Scientist: The target is ammonia monooxygenase from Rhodanobacteraceae, with this sequence: MSRAQVITDAEGRFTSVRIHCPGCGHDHTLPTDWTPPGMSRSPHVGACRWGFDGNLDAPTFTPSIKATVGHYCNTPPVPGNCACDFQDRFPDEEPWDIPCGICHSFVRNGRIEFLGDCTHALVGQTVDLPDIDGEGA

The starting minibinder is: MYMSSLSLDGYYFEFFFPDDGDVETSVFELDSEEYIRMYNGKLSDYGYFSIDDLTDFEHARLIRRIAKEIVVKLNQ

A model of the two together, with the target as the first chain:
Amino acid sequence: MSRAQVITDAEGRFTSVRIHCPGCGHDHTLPTDWTPPGMSRSPHVGACRWGFDGNLDAPTFTPSIKATVGHYCNTPPVPGNCACDFQDRFPDEEPWDIPCGICHSFVRNGRIEFLGDCTHALVGQTVDLPDIDGEGA
Amino acid sequence: MYMSSLSLDGYYFEFFFPDDGDVETSVFELDSEEYIRMYNGKLSDYGYFSIDDLTDFEHARLIRRIAKEIVVKLNQ
């Protein structure tokens, strides 16, 4: 049972490690300084890398993950200075239909601790990462 | 460490902001979640020196602009 998944490019070279975040309901696909034994690293991956302990069953990443989902907004919103009113300010642009959110967490030993600035229902909670290896679509 | 994400035109994007004024963008097929590639850019091309120079609104507009530029490249 794996809580993290190795992701490769089209040539089978390592890019990143993926987890399913139960807080925002999306995956986080993180480039890492770790490489799976025996696998080449993709040349497409840049300099931004999390530390990863190599444990796909009970992953630890360092440092924390602070992810904005869709677009980013302050709390509290400042009218006219927040992406949440994007469509009002730019009515000729294509609609921005992705929910605004902050997901800020530590991932340690297969558990995810959500910090107090999260905008989702698991704010302030620590839960097990769900298994990722069997489902997907 | 910061990351941002959005979906656009059937793709999913993850944005990473290394310390040297770069923006690194991983692109995935939205439905299959298959990795396509990463693109690299400079914040200075958009008039910024550091990610810390952006308001939340500027952040949102930046990542949407980068995603739109990538979609154009992918359709060529």
């Amino acid at each position: 049972m794996s809580r993290a998944q190795v992701i490769t490019d089209a040539e089978g070279r390592f890019t990143s490690v993926r987890i399913h975040c139960p807080g925002c309901g999306h995956d986080h696909t993180l480039p890492t300084d770790w490489t799976p034994p025996g696998m080449s690293r993709s040349p497409h991956v840049g300099a931004c890398r999390w530390g990863f302990d190599g444990n796909l069953d009970a992953p630890t990443f360092t440092p924390s993950i602070k992810a904005t989902v869709g677009h980013y907004c302050n709390t509290p919103p400042v009218p006219g200075n927040c992406a949440c009113d994007f469509q009002d300010r730019f009515p000729d642009e294509e609609p921005w239909d992705i929910p605004c959110g902050i997901c800020h967490s530590f991932v340690r030993n297969g558990r995810i601790e959500f910090l107090g600035d999260c905008t989702h229902a698991l704010v302030g909670q620590t839960v097990d990462l769900p298994d990722i290896d069997g489902e997907g679509a | 460490m910061y990351m941002s994400s959005l979906s656009l035109d059937g793709y999913y994007f993850e944005f990473f902001f290394p310390d040297d004024g770069d923006v690194e963008t991983s692109v995935f097929e939205l439905d299959s979640e298959e990795y396509i590639r990463m693109y690299n850019g400079k914040l200075s091309d958009y008039g910024y020196f550091s990610i810390d120079d952006l308001t939340d609104f500027e952040h949102a507009r930046l990542i949407r602009r980068i995603a739109k530029e990538i979609v154009v490249k992918l359709n060529q």

Colleague: Every structure and outcome here is an in silico prediction, with nothing measured.

Scientist: What do S7V and E24V do to the binder?

Colleague: The modelled interface deteriorates sharply, and the mutant has no reliable placement. Binder S7 only grazes target I98, but binder E24 hydrogen-bonds to the backbone of target A47 and C48. Valine's side chain cannot do that, which may contribute.

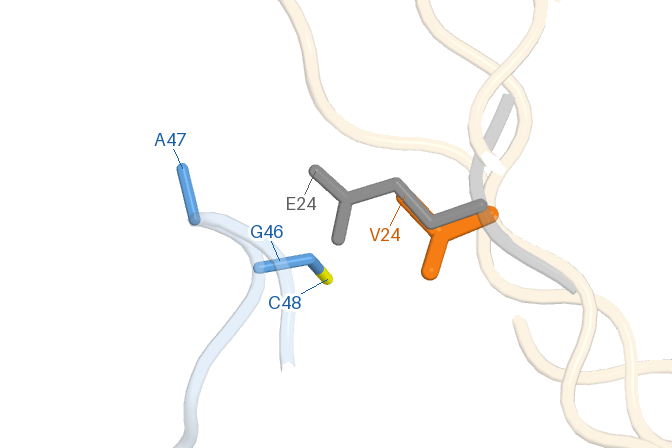
E24V beside target G46, A47 and C48, with the old side chain gray, the new one orange and target residues blue. Only one of the repeated predictions is pictured each time, with dashes for its possible hydrogen bonds; some don't hold up in repeat predictions, and the text doesn't count them.

Scientist: What about F16M in strand 2 and R61Q in the helix?

Colleague: Again the modelled interface deteriorates greatly, leaving no trustworthy pose. In the parent sequence, F16 rests on target P31, C48 and W50, and R61 lies against target F86 and F90. Either replacement could spoil packing against those rings.

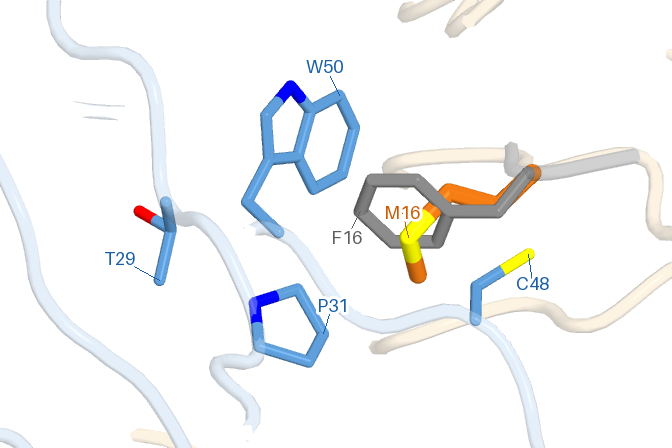
F16M with target P31, C48 and W50.

Scientist: And M3N with A60F?

Colleague: The modelled interface deteriorates severely, and the docking becomes uncertain. Binder M3 sits among target L30, W50 and A67, a greasy setting for asparagine. Binder A60 already touches target W96, so phenylalanine may fit awkwardly.

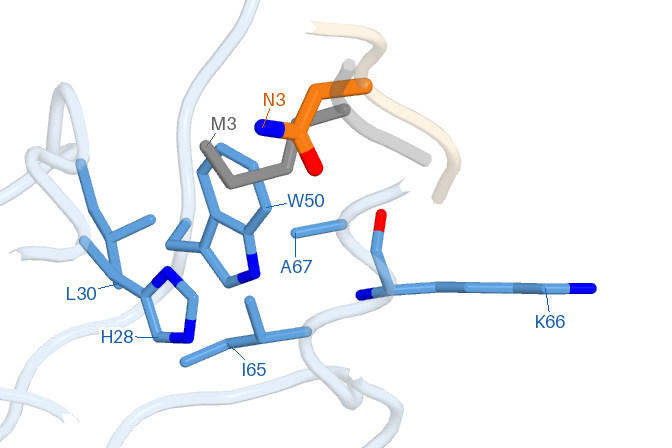
M3N with target L30, W50 and A67.

Scientist: How does Y35E with D56A fare?

Colleague: There is a large deterioration in the modelled interface, with no dependable pose. The binder's loop residue Y35 covers target I7, D9 and T15, while its helical D56 meets target Y72 and C73. Smaller side chains may give up that coverage.

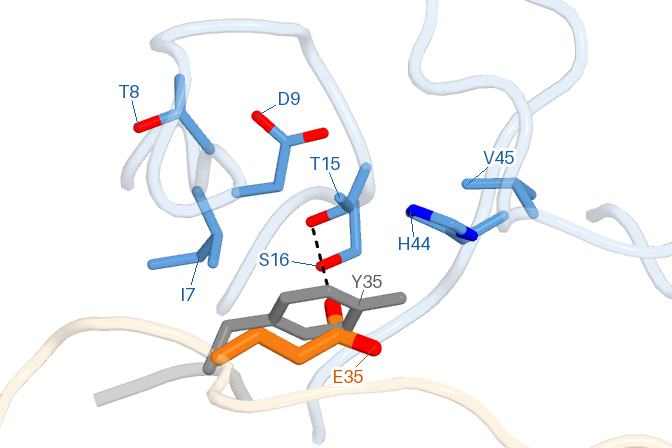
Y35E with target I7, D9 and T15.

Scientist: What happens with S5Y and E24D?

Colleague: The modelled interface improves, and this becomes the parent sequence. Binder S5 offers just backbone bonding to target T68, whereas tyrosine hydrogen-bonds to target H26 and packs against H26, A67 and V69. The shorter D24 only brushes target G46, A47 and C48. The added packing is a plausible cause, but neither mutation is isolated.

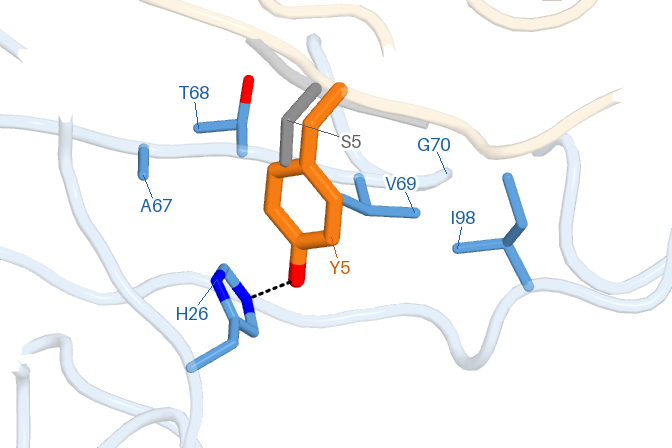
S5Y with target H26, A67, T68 and V69.

Scientist: On that parent, what about M3L and Y35E?

Colleague: The modelled interface deteriorates. Leucine preserves the backbone bonds to target K66 and T68 and the contact with A67. Binder E35 gains hydrogen bonds to target A10 and T15 but leaves I7 and D9, suggesting that those bonds do not replace the ring's packing.

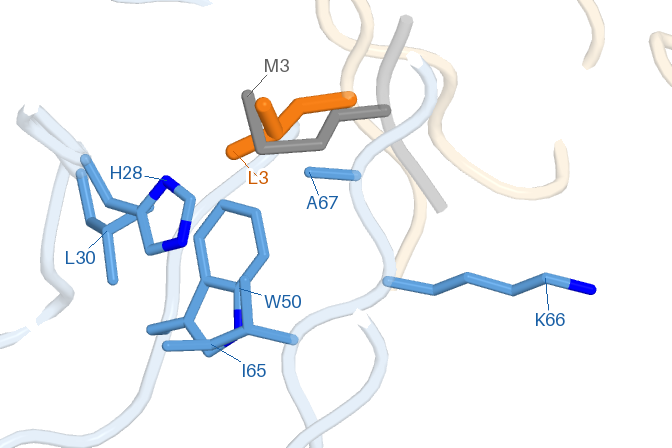
M3L with target K66 and A67.

Scientist: Suppose F16M comes with R61E?

Colleague: The modelled interface deteriorates sharply. Methionine still reaches target P31 and C48 but loses W50. Binder E61 gives up arginine's packing on target F86 and its salt bridge to target E93, whose negative charge may now repel it.

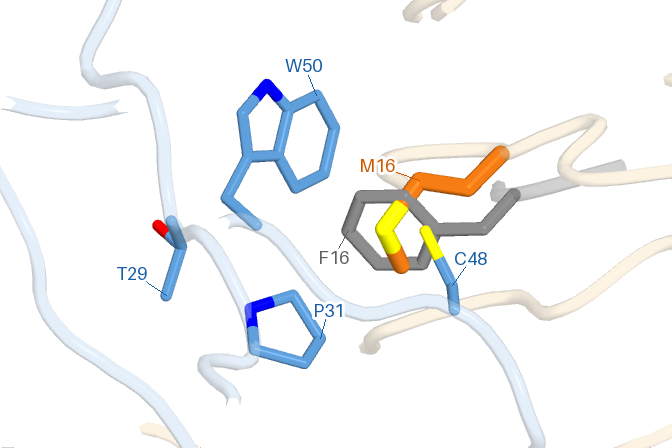
F16M beside target T29, P31, C48 and W50.

Scientist: What do F28Y and A60Y give?

Colleague: A deterioration of the modelled interface. Either ring at binder position 28 rests on target T29, and Y60 adds target A83 and F86 to alanine's contact with W96. Binder F57 meanwhile loses target G80 and C82, so the extra bulk may disturb neighbouring packing.

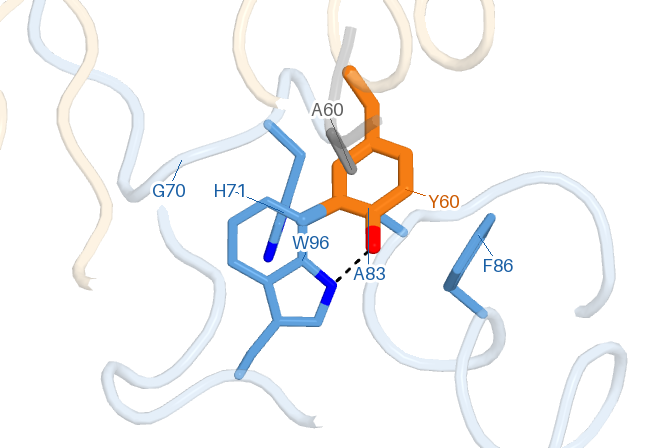
A60Y with target A83, F86 and W96.

Scientist: And S4N with F57W?

Colleague: The modelled interface is about unchanged, so neither is kept. Unlike the loosely touching serine, binder N4 hydrogen-bonds to target T68 and packs against Y72. Tryptophan retains phenylalanine's contacts with target F86, R89 and F90 and bonds to the C82 backbone. The added bonds bring no evident net benefit.

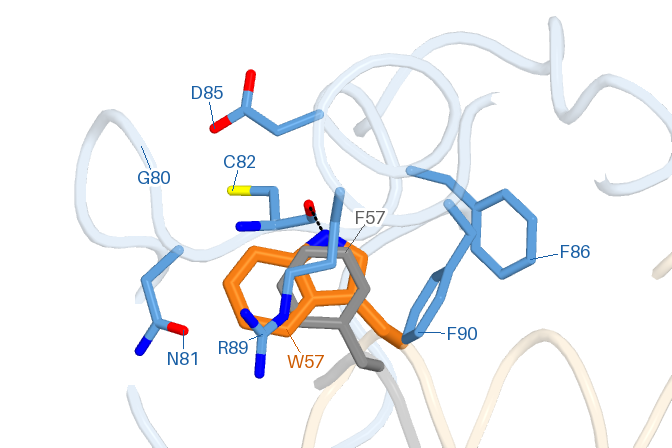
F57W with target C82, F86, R89 and F90.

Scientist: How about Y5F and R64Q?

Colleague: The modelled interface holds roughly steady, and the parent sequence stays. Without its hydroxyl, binder residue 5 loses the hydrogen bond to target H26 but still packs there. Binder Q64 loses arginine's bond to the target E94 backbone and hardly reaches W96. Both bonds appear dispensable here.

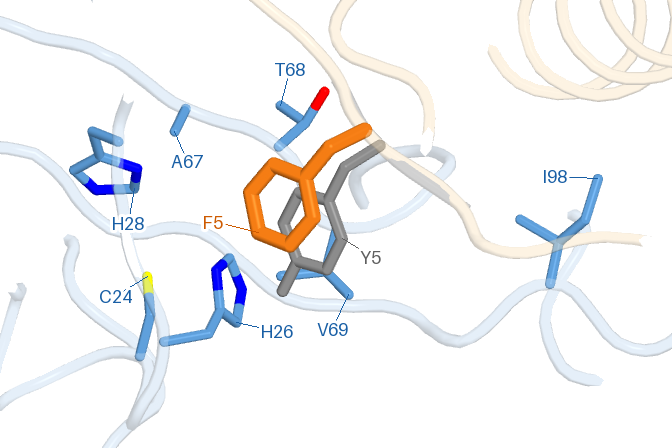
Y5F with target H26, A67, T68 and V69.

Scientist: What about the loop mutations E33S and E34K?

Colleague: With these the modelled interface improves, and both enter the parent sequence. Binder residue 33 keeps its backbone bond to target R18, while serine removes a negative charge near target D27. Residue 34 makes no lasting target contact in either form. Reduced repulsion is a reasonable inference, and both mutations could contribute.

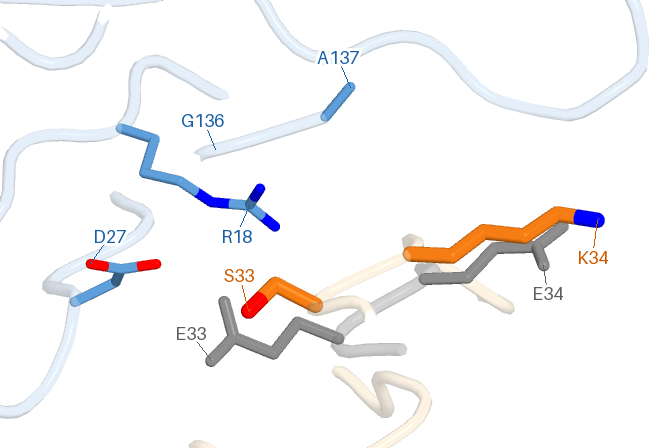
E33S and E34K with target R18 and D27.

Scientist: What follows from F16H and P18A?

Colleague: The modelled interface deteriorates. Histidine keeps the contacts with target P31, C48 and W50 and adds a bond to the T29 backbone, but its polar ring may suit that patch less. Alanine gives up most of proline's contact with target A47 and C48.

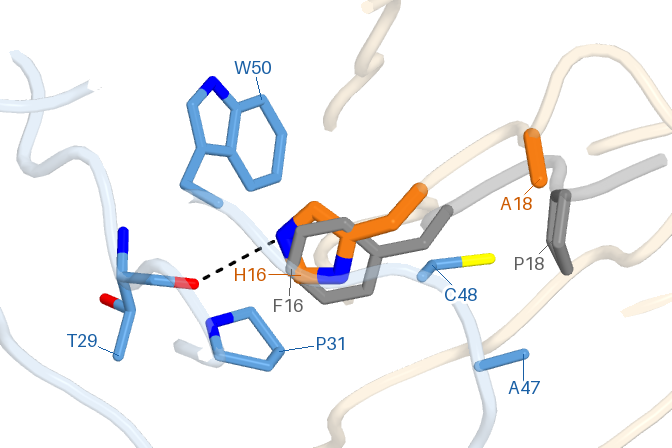
F16H and P18A with target T29, P31, A47, C48 and W50.

Scientist: In the helix, what about F57H with A60I?

Colleague: There is little change in the modelled interface, and the mutant is set aside. Binder H57 stays against target F86 and F90, adding hydrogen bonds to D85 and the C82 backbone. Isoleucine extends beyond target W96 to A83 and F86. Losses elsewhere, including binder M3 against target W50, may offset this.

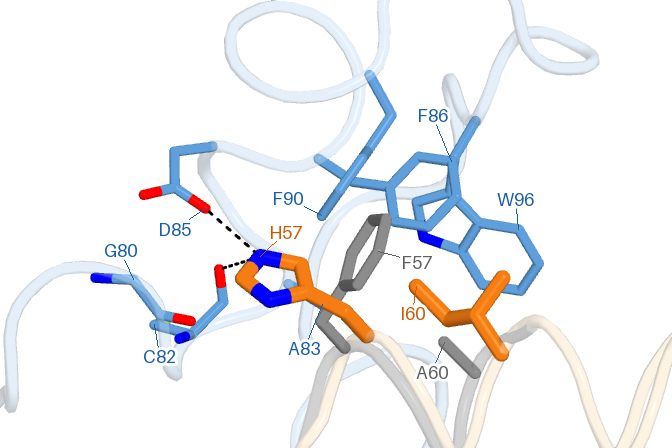
F57H and A60I with target D85, F86, F90 and W96.

Scientist: And E14D with F16I in strand 2?

Colleague: The modelled interface deteriorates greatly, and the binder shifts. Binder E14 hydrogen-bonds to the target T29 backbone, which aspartate, one carbon shorter, seems unable to reach. Isoleucine still touches target P31, C48 and W50, though its branched shape may fit less well than a flat ring.

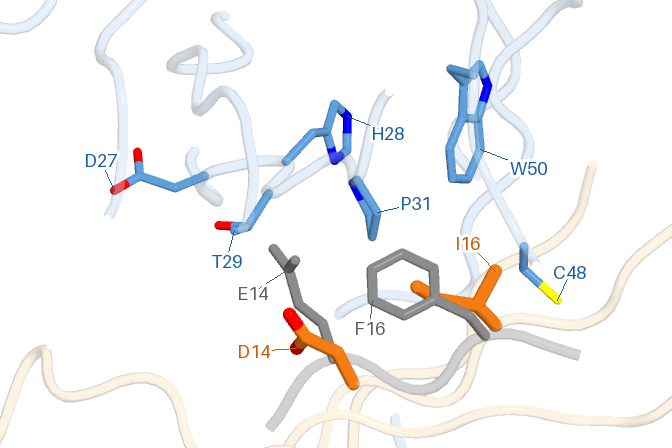
F16I and E14D with target T29, P31, C48 and W50.

Scientist: What do Y5P and R37E do?

Colleague: They leave the modelled interface much the same and are not retained. Of tyrosine's contacts, proline keeps only target A67. Binder E37 lies against target H44, where arginine makes a hydrogen bond. The contacts don't explain this tolerance, which cautions against calling binder Y5 essential.

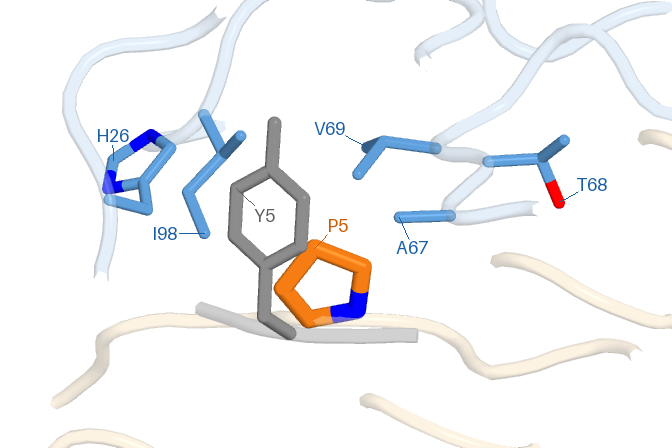
Y5P with target H26, A67 and V69.

Scientist: How does Y5F behave alongside E14D?

Colleague: This time the modelled interface deteriorates. Binder F5 keeps target H26 and V69 but loses A67 and T68, and D14 again lacks the bond to target T29. Since Y5F is tolerated in an earlier pairing, suspicion falls on E14D, though the parent sequence differs.

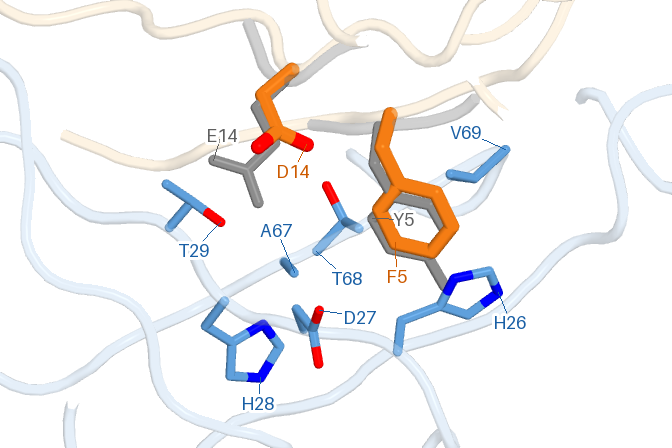
Y5F and E14D with target H26, T29 and V69.

Scientist: What about Y12F with F16W?

Colleague: The modelled interface deteriorates severely. Binder F12 stays against target H26 but loses tyrosine's bond to the D27 backbone. Tryptophan still meets target P31, C48 and W50, yet the binder's first strand loses bonds to target K66 and T68. Perhaps the larger ring strains the fit.

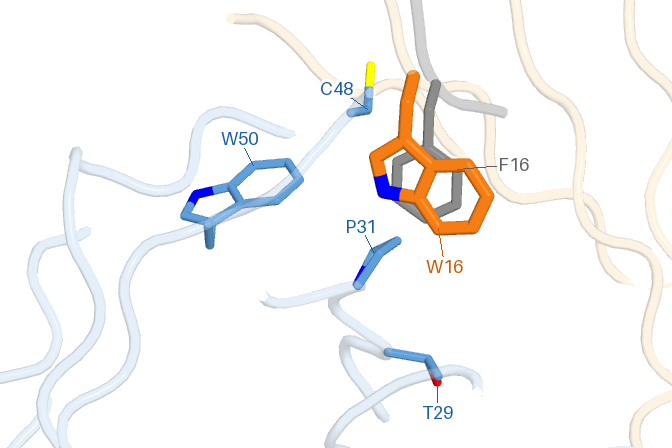
F16W with target P31, C48 and W50.

Scientist: And P18K with F57H?

Colleague: The modelled interface improves, so both join the parent sequence. Lysine keeps proline's contacts with target A47 and C48. Histidine stays on target F86 and F90, adds R89 and hydrogen-bonds to D85, so a polar ring may suit this partly aromatic, partly charged patch. F57H brings no gain alongside A60I, however, so its partner seems to matter.

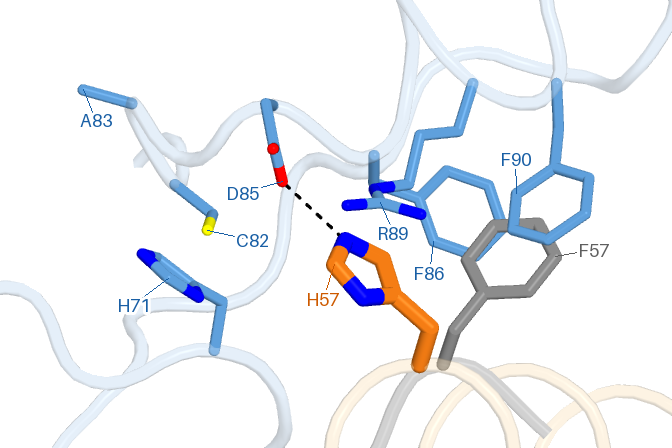
F57H with target D85, F86, R89 and F90.

Scientist: What happens with M3A and R61E?

Colleague: The modelled interface deteriorates, and both are dropped. Alanine retains the backbone bonds to target K66 and T68 but no longer reaches H28. Binder E61 loses the packing on target F86 and F90 and the salt bridge to E93. The bond from binder H57 to target D85 also disappears.

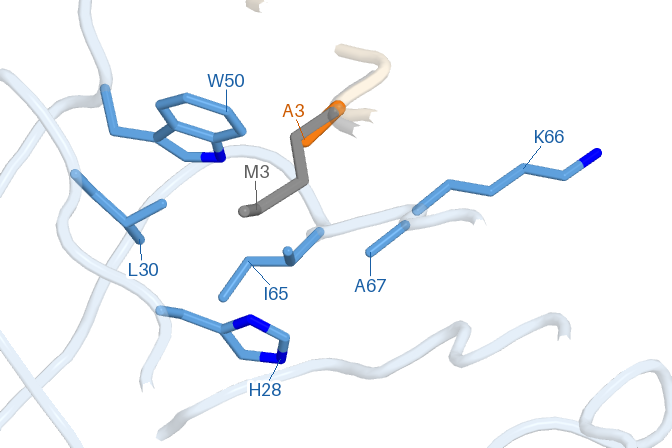
M3A with target H28, K66 and A67.

Scientist: Which design comes out best overall?

Colleague: The one carrying S5Y, P18K, E24D, E33S, E34K and F57H, whose modelled interface is confidently predicted and greatly improved over the start: MYMSYLSLDGYYFEFFFKDDGDVDTSVFELDSSKYIRMYNGKLSDYGYFSIDDLTDHEHARLIRRIAKEIVVKLNQ

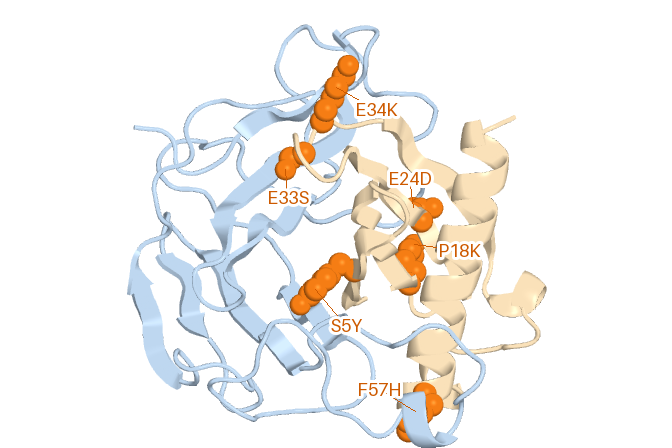
The whole final complex, with the target pale blue, the binder pale orange and side chains that differ from the start as orange spheres.

Scientist: So what does this target want from a binder?

Colleague: The predictions favor a first strand that pairs with the backbone of target K66 and T68, with methionine at binder position 3. In strand 2, they favor a glutamate at 14, long enough to reach target T29, and phenylalanine at 16 against target P31, C48 and W50. A loop tyrosine at 35 covers target I7, D9 and T15, and the binder's positions 33 and 34 do better without their pair of acids.

In the helix, they favor a ring at 57 against target F86 and F90, with histidine also reaching D85, and arginine at 61 to pair with target E93. Binder positions 5, 37 and 64 appear more forgiving.

Because the mutations come in pairs, individual blame remains an inference. Still, the predictions argue against replacing binder F16 or M3, shortening E14, putting glutamate at 35, removing the positive charge at 61, or placing an aromatic ring at 60.